Researcher: The target is the bacterial small ribosomal subunit protein bS16: MAVRIRLTRMGRKKKPFYRIVVADSEAKRDGRFLEVVGTYDPMQNPAAVNIKQDRVADWLAKGAKPTDTVRSLLKGAQAQPAAAAE

The starting antibody Fv, with its heavy chain (HC) and light chain (LC) each numbered sequentially, is: VH: QVQLVQSGAEVKKPGASVKVSCKASGYTFNLYIMNWMRQAPGQGLEWMGWIIPGAGVTTYADKFQGRVTFTLDTSISTAYMELSRLRSDDTAVYYCARQSIDEDEGVFDKWGQGTLVTVSS VL: DVVMTQSPLSLPVTLGQPASISCRSSQSLLDLDGYTRLHWYLQKPGQSPQLLIYLASNRYWGVPDRFSGSGSGTDFTLKISRVEAEDVGVYYCMQGLQLPYTFGQGTKLEIK

A model of the two together, with the target as the first chain:
């Protein structure tokens, strides 16, 4: 079973936000998923990226494959503990 | 009407820097990843990297790592690409192009008109 | 990096005749979700690229149905059933499967 970590769109058409989900790679984009491991709200100022780091680490160790978009968001969350220099 | 309008042509000397702007209109800026490509005269297209809005997270192609910086100003729906330590082989047309966050297609459905950057000694 | 190879690089075509452009990737572009991340763009003379076909076979909005894409795995084809004068330009395939995104070398279509 191939397992993906990907974004899924939530919210209203003009106020969307995203869950970062772990899903069977054959599941449809808006279908059922195994776990929500974070959120990404690009409409907040500053944008909100929340990662359940321990849950993501566990899934990665089990061989889950993030999309490149998710991989970038995960990298950003690790590298920037705070945007205090803004 | 969706538009990406880029800043005008630039002529630079080797060693200088250039900053190209890309102003978006007609869509919700923060729902799209901004990509940057370049095209040397008579050559093909080359991906330089991307910036994810809101989070400000960038990924640069290895070739440009350390010389390029992408930024956003969401208050004016504008993306910027700055390339430093220019050399003659950086002469190219530079393009911005948008990519939807919520579709994992890896595709660019709208491109800016391009900005010619000429680096001459 | 995924290497994208196009052929031919130059394609002179008689107006009204069919044209076919091949694109090959160095690895499969089939993603884990069953979608194939292969896209086609046209760059008309003096213009920026424009999207023609996404996910191997889907025509983008406003693209005439004389354009079609096909293929799977590593081998892909763009076909134009009847070439018109406005089809002149350079055609690029692109893989959107993994970073860095990569393009084929381009196929220059000309009316002979």
């Amino acid at each position: 079973m191939a397992v993906r970590i990907r974004l899924t769109r939530m919210g209203r058409k003009k106020k969307p936000f995203y869950r970062i989900v772990v899903a069977d790679s054959e599941a449809k984009r808006d279908g059922r998923f195994l776990e929500v491991v974070g959120t990404y709200d690009p409409m907040q100022n500053p944008a909100a990226v929340n990662i359940k780091q321990d849950r993501v680490a566990d899934w990665l160790a089990k061989g889950a494959k993030p999309t490149d978009t998710v991989r970038s968001l995960l990298k950003g969350a690790q590298a920037q503990p705070a945007a205090a220099a803004e | 009407q969706v538009q990406l309008v880029q800043s005008g042509a630039e002529v630079k000397k080797p060693g200088a820097s250039v900053k190209v702007s890309c102003k978006a209109s007609g869509y919700t800026f923060n729902l799209y990843i901004m990509n940057w490509m370049r095209q040397a005269p008579g050559q093909g297209l080359e991906w330089m990297g991307w910036i994810i809005p809101g989070a400000g997270v960038t990924t640069y192609a290895d070739k440009f790592q350390g010389r390029v910086t992408f930024t956003l100003d969401t208050s004016i729906s504008t993306a910027y690409m700055e390339l430093s330590r220019l050399r003659s082989d950086d002469t190219a047309v530079y393009y911005c192009a948008r990519q939807s966050i919520d579709e994992d297609e890896g595709v660019f459905d709208k491109w800016g008109q391009g900005t010619l950057v000429t680096v001459s000694s | 990096d995924v290497v994208m190879t196009q052929s031919p690089l130059s394609l002179p075509v008689t107006l009204g005749q069919p044209a076919s452009i091949s694109c090959r990737s160095s690895q499969s572009l089939l993603d884990l979700d069953g979608y194939t991340r292969l896209h086609w763009y046209l760059q008309k003379p003096g213009q920026s690229p424009q999207l023609l076909i996404y996910l191997a076979s889907n025509r983008y909005w406003g693209v005439p149905d004389r354009f079609s894409g096909s293929g799977s795995g590593t081998d892909f084809t763009l076909k134009i059933s009847r070439v018109e004068a406005e089809d002149v330009g350079v055609y690029y395939c692109m893989q959107g499967l993994q970073l860095p995104y990569t393009f084929g070398q381009g196929t220059k279509l000309e009316i002979k």

Modeller: Every structure and binding outcome here is predicted, not measured.

Researcher: The first round puts histidine in place of HC Asp104 and arginine in place of LC Leu99. What's the effect on binding?

Modeller: Negative, by prediction. HC Asp104, in CDR-H3, only grazes target Arg29, Thr67 and Thr69. LC Leu99, in CDR-L3, rests against target Asp68 and makes a backbone hydrogen bond to it. The variant has no reliable pose, and neither swap can be blamed alone.

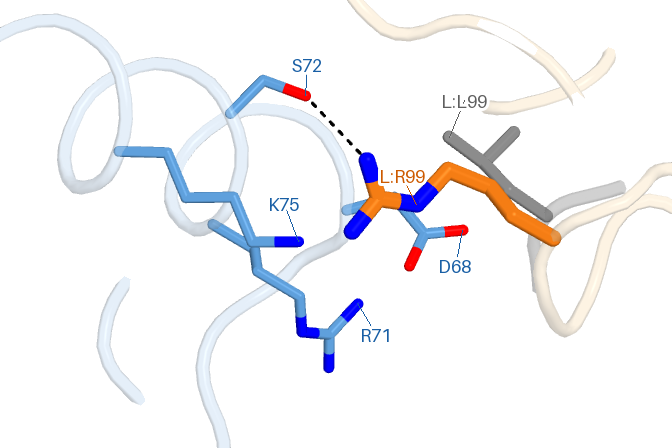
Arginine in place of LC Leu99, with the old side chain gray, the new one orange, and target Asp68, Arg71, Ser72 and Lys75 blue. Only one of the repeated predictions is pictured each time, with dashes for its possible hydrogen bonds; a bond that most other predictions lack is treated as absent in the text.

Researcher: What's proline in place of HC Ala55 likely to do?

Modeller: Likely nothing to predicted binding, so the starting design remains the parent sequence. This CDR-H2 alanine brushes target Tyr40, Ala47, Val49 and Leu73. Where the proline sits is uncertain.

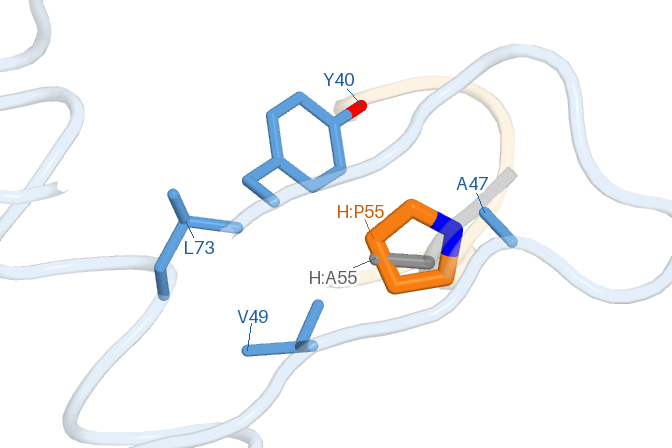
Proline in place of HC Ala55, with target Tyr40, Ala47, Val49 and Leu73.

Researcher: Does binding get worse or better with leucine in place of HC Ile52?

Modeller: Better, as modelled, and the swap joins the parent sequence. In CDR-H2, isoleucine lies against target Tyr40, Thr69 and Leu73, whereas leucine settles on Ser72 and Leu73 in the target's helix. The two are equal in size, so leucine's branch point, farther from the backbone, may fit that surface better.

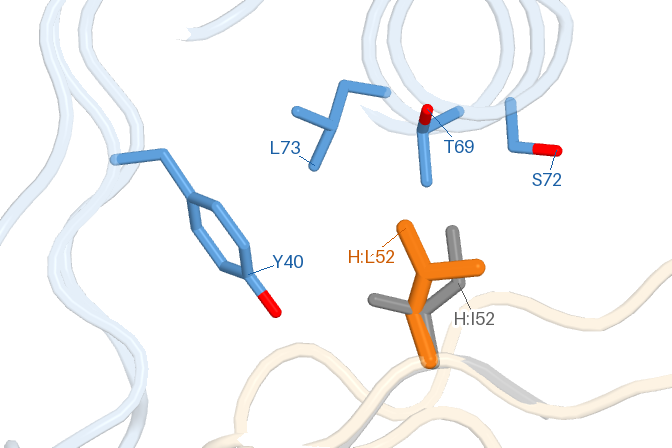
Leucine in place of HC Ile52, with target Tyr40, Thr69, Ser72 and Leu73.

Researcher: Is it true, as my colleague thinks, that lysine in place of LC Leu97 weakens binding?

Modeller: No, predicted binding is comparable, and the parent sequence stands. Either side chain at this CDR-L3 position scarcely reaches target Asp68, so the added positive charge gains no salt bridge.

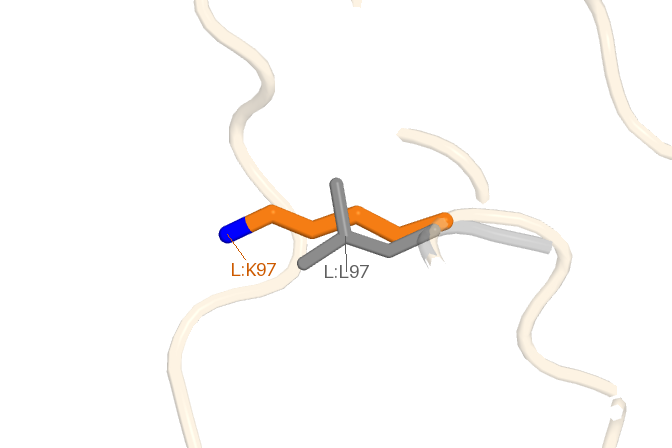
Lysine in place of LC Leu97, with no target residue near enough to draw.

Researcher: Classify glutamine in place of HC Leu52 together with phenylalanine in place of LC Leu99: enhancing, neutral or detrimental?

Modeller: Strongly detrimental, by prediction. HC Leu52 sits on target Ser72 and Leu73, and LC Leu99 on target Asp68, but the variant cannot be placed with confidence. A polar amide may suit the first site poorly, or a ring may crowd the second. This round cannot separate them.

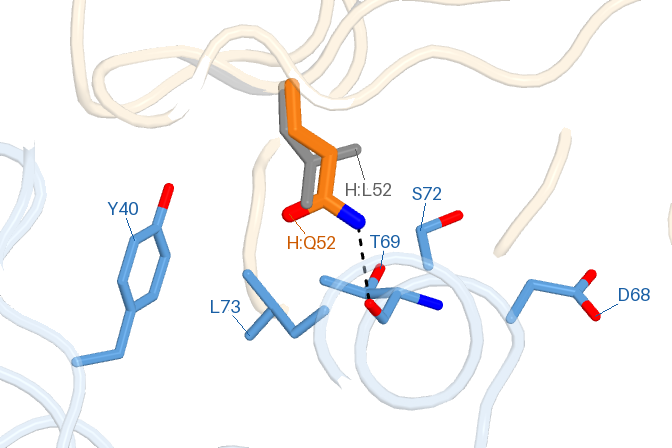
Glutamine in place of HC Leu52, with target Tyr40, Asp68, Thr69, Ser72 and Leu73.

Researcher: Evaluate the effect of aspartate in place of LC Leu32.

Modeller: Computed affinity decreases. This CDR-L1 leucine nestles against target Ala2, Arg4 and Lys65, with a backbone hydrogen bond to target Ser25. Aspartate forms a salt bridge with Arg4 and touches Ser25, but loses the hydrogen bond and the Ala2 and Lys65 contacts. The charge pair apparently doesn't make up for them.

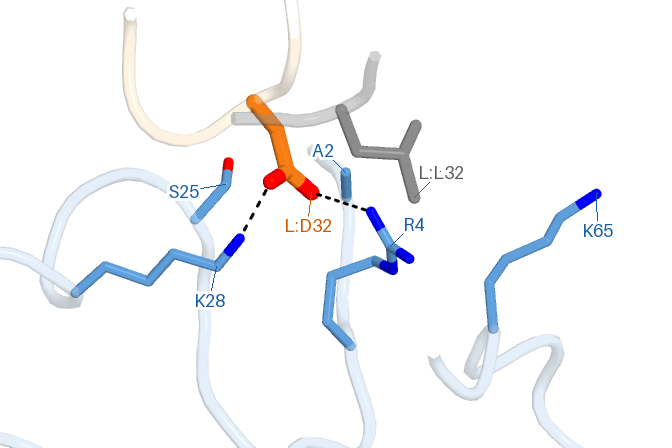
Aspartate in place of LC Leu32, with target Ala2, Arg4, Ser25, Lys28 and Lys65.

Researcher: Briefly, what's the effect of leucine in place of LC Asp33?

Modeller: Negative, and the predicted loss is large. The aspartate, also in CDR-L1, only skims target Ser25, and the variant has no dependable pose, so the contacts don't explain the drop.

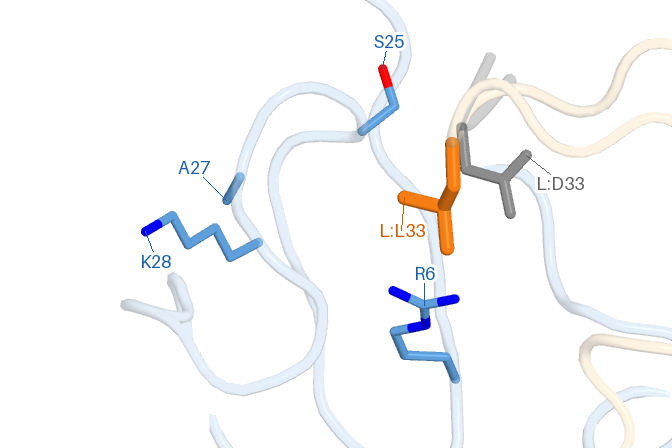
Leucine in place of LC Asp33, with target Arg6, Ser25, Ala27 and Lys28.

Researcher: What's tyrosine in place of HC Thr28 likely to do to binding?

Modeller: Diminish it, the prediction says. In CDR-H1, threonine leans on target Met43, while tyrosine meets target Lys14 instead. Leaving Met43 may cost more than the ring gains, even though HC Glu103 picks up a salt bridge with target Arg29.

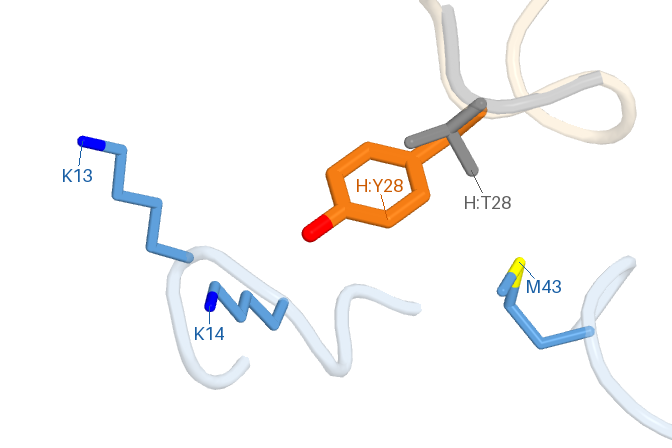
Tyrosine in place of HC Thr28, with target Lys13, Lys14 and Met43.

Researcher: Is binding worse or better with phenylalanine in place of HC Leu52?

Modeller: Worse, as computed. The ring keeps leucine's contacts with target Ser72 and Leu73 and adds target Tyr40 and Thr69, while HC Trp50 gains packing against that serine. Touching more residues need not mean fitting better, and the ring may be too bulky here.

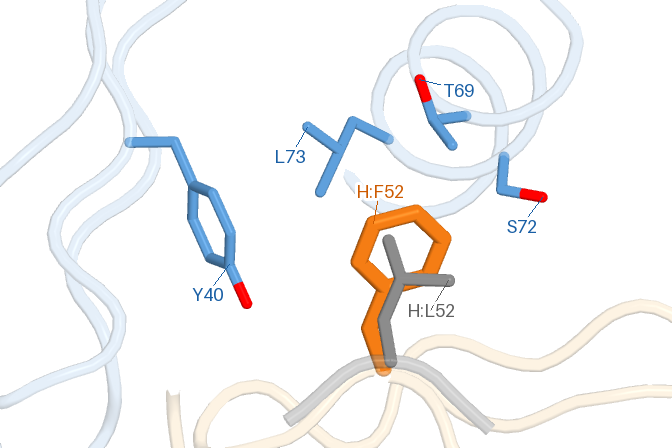
Phenylalanine in place of HC Leu52, with target Tyr40, Thr69, Ser72 and Leu73.

Researcher: My colleague expects poorer binding with lysine in place of HC Gln99. Is that so?

Modeller: No, it is predicted to bind more strongly, and the parent sequence takes the lysine. The glutamine, in CDR-H3, has no lasting contact with the target. Lysine just reaches target Thr69, and HC Ile101 comes to rest on target Pro42. The benefit may be indirect, through the loop's position, but the contacts don't settle it.

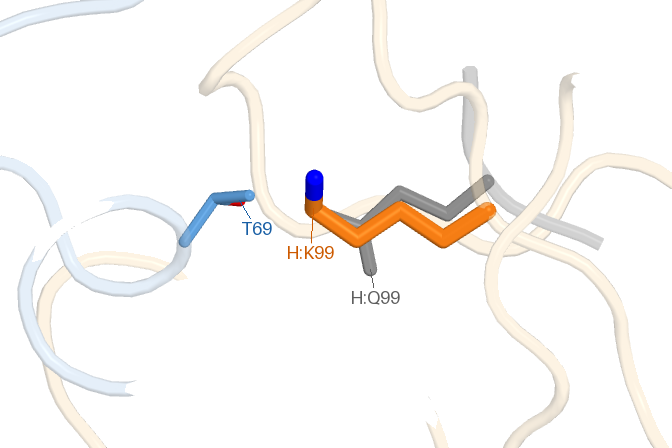
Lysine in place of HC Gln99, with target Thr69.

Researcher: How would you classify isoleucine in place of HC Leu31 combined with tyrosine in place of HC Asp104?

Modeller: Detrimental to modelled affinity. In CDR-H1, leucine touches target Pro16 and Met43, while isoleucine keeps only Pro16. The tyrosine lies against target Arg29, where aspartate merely grazes target Thr67. Nearby, HC Asp102 loses its salt bridge with target Arg9 and its hydrogen bond to target Tyr18. Those losses plausibly matter, but either swap could be responsible.

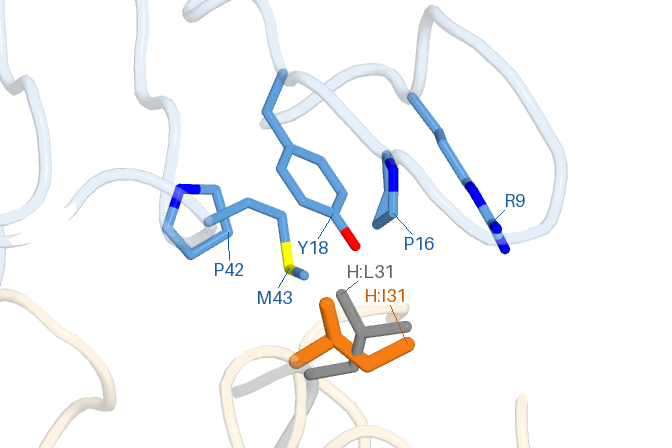
Isoleucine in place of HC Leu31, with target Arg9, Pro16, Tyr18, Pro42 and Met43.

Researcher: Evaluate glutamate in place of LC Leu32.

Modeller: Predicted affinity decreases. Glutamate lies against target Arg4 and Lys65, as leucine does in this parent sequence, and LC Asp33 even gains packing and a salt bridge with that arginine. The contacts show no obvious loss, though partly burying a charge may be costly.

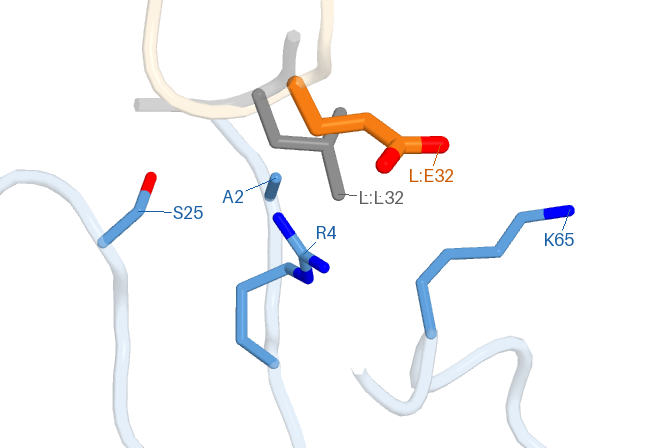
Glutamate in place of LC Leu32, with target Ala2, Arg4, Ser25 and Lys65.

Researcher: In short, what's the effect of alanine in place of HC Leu52?

Modeller: Sharply negative, by prediction. No trustworthy pose emerges, but a lone methyl group is presumably too short to cover target Ser72 and Leu73 as leucine does.

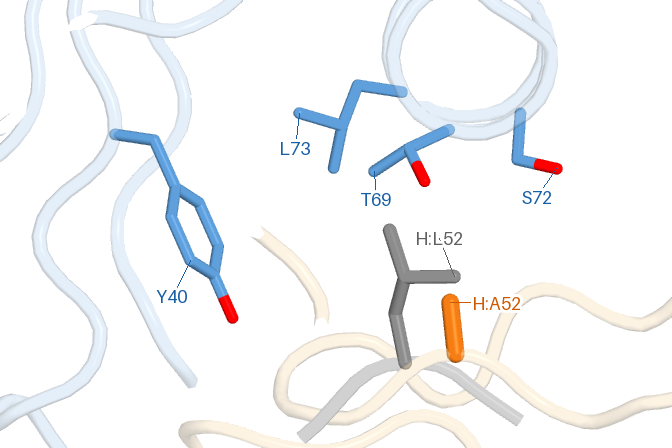
Alanine in place of HC Leu52, with target Tyr40, Thr69, Ser72 and Leu73.

Researcher: What are proline in place of HC Ala55 and aspartate in place of LC Leu99 likely to do together?

Modeller: Enhance predicted binding, and both enter the parent sequence. Proline presses on target Tyr40, which alanine only brushes. Aspartate trades leucine's contact with target Asp68 for a salt bridge with target Arg71, while HC Lys99 now pairs with that Asp68. HC Val57 gains contact with target Lys75, and HC Ile101 shifts from target Pro42 to Leu7. In exchange, HC Trp50 leaves target Thr69, and HC Thr59 loses its hydrogen bond to target Ser72.

Charge matching along the helix is a plausible reason for the gain. However, proline alone is neutral only as judged on an earlier parent sequence, and aspartate is untested alone, so neither gets sole credit.

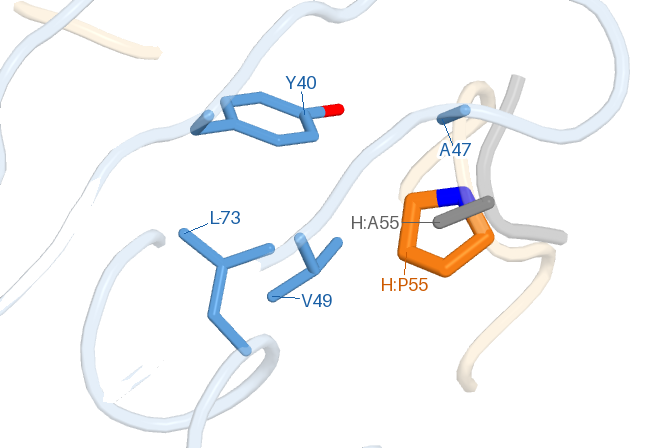
Proline in place of HC Ala55, with target Tyr40, Ala47, Val49 and Leu73.

Researcher: Does tyrosine in place of LC Leu32 make binding worse or better?

Modeller: Worse, as modelled. Leucine here touches target Ala2 and Lys65 and makes its backbone hydrogen bond to target Ser25. Tyrosine gives those up to lie against target Arg4 and Ser25. Since both acids also fare worse, the site seems to prefer a medium-sized aliphatic side chain.

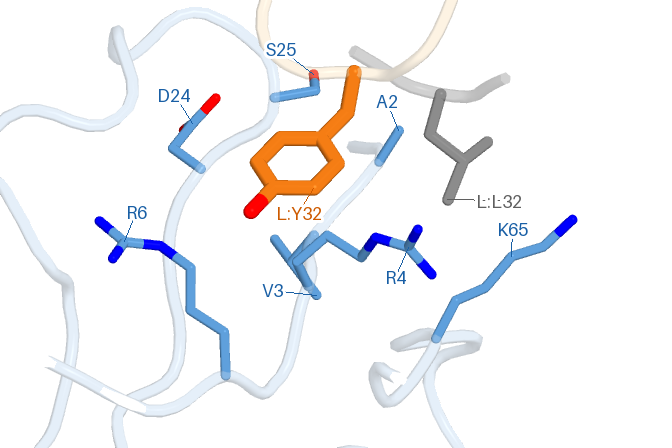
Tyrosine in place of LC Leu32, with target residues including Ala2, Arg4, Ser25 and Lys65.

Researcher: Which design comes out best overall?

Modeller: The one carrying HC Leu52, HC Pro55, HC Lys99 and LC Asp99. It is predicted to bind far better than the start, with moderate confidence in its interface. Its sequence is: VH: QVQLVQSGAEVKKPGASVKVSCKASGYTFNLYIMNWMRQAPGQGLEWMGWILPGPGVTTYADKFQGRVTFTLDTSISTAYMELSRLRSDDTAVYYCARKSIDEDEGVFDKWGQGTLVTVSS VL: DVVMTQSPLSLPVTLGQPASISCRSSQSLLDLDGYTRLHWYLQKPGQSPQLLIYLASNRYWGVPDRFSGSGSGTDFTLKISRVEAEDVGVYYCMQGLQDPYTFGQGTKLEIK

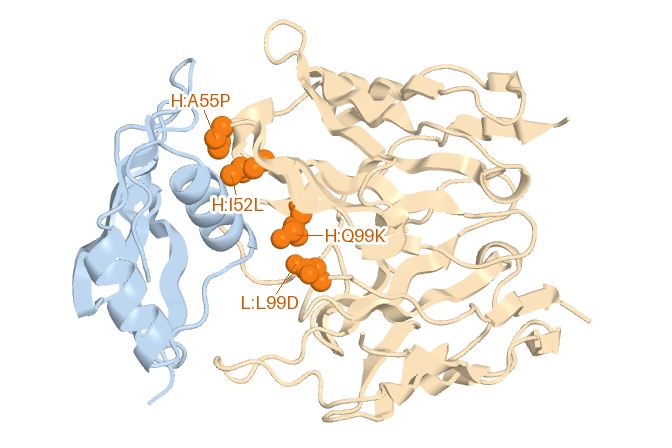
The final complex, with the target pale blue, the binder pale orange, and side chains that differ from the start as orange spheres.

Researcher: What does this target want from a binder?

Modeller: The predictions favor close nonpolar packing on the target's helix, flanked by matched charges. HC Leu52 covers target Thr69, Ser72 and Leu73, supported by HC Trp50 and Val57. Positive HC Lys99 meets target Asp68, and negative LC Asp99 meets target Arg71.

Beyond the helix, they favor nonpolar side chains: HC Pro55 on target Tyr40, HC Leu31 and Ile101 around target Tyr18, and LC Leu32 against target Ala2 and Lys65. Small HC Thr28 stays beside target Met43, and acidic LC Asp31 pairs with target Arg4.

They disfavor a tiny or aromatic residue at HC 52, tyrosine at HC 28, and an acid or tyrosine at LC 32, despite the basic target residues nearby. They also argue against leucine in place of LC Asp33, however slight that aspartate's contact looks.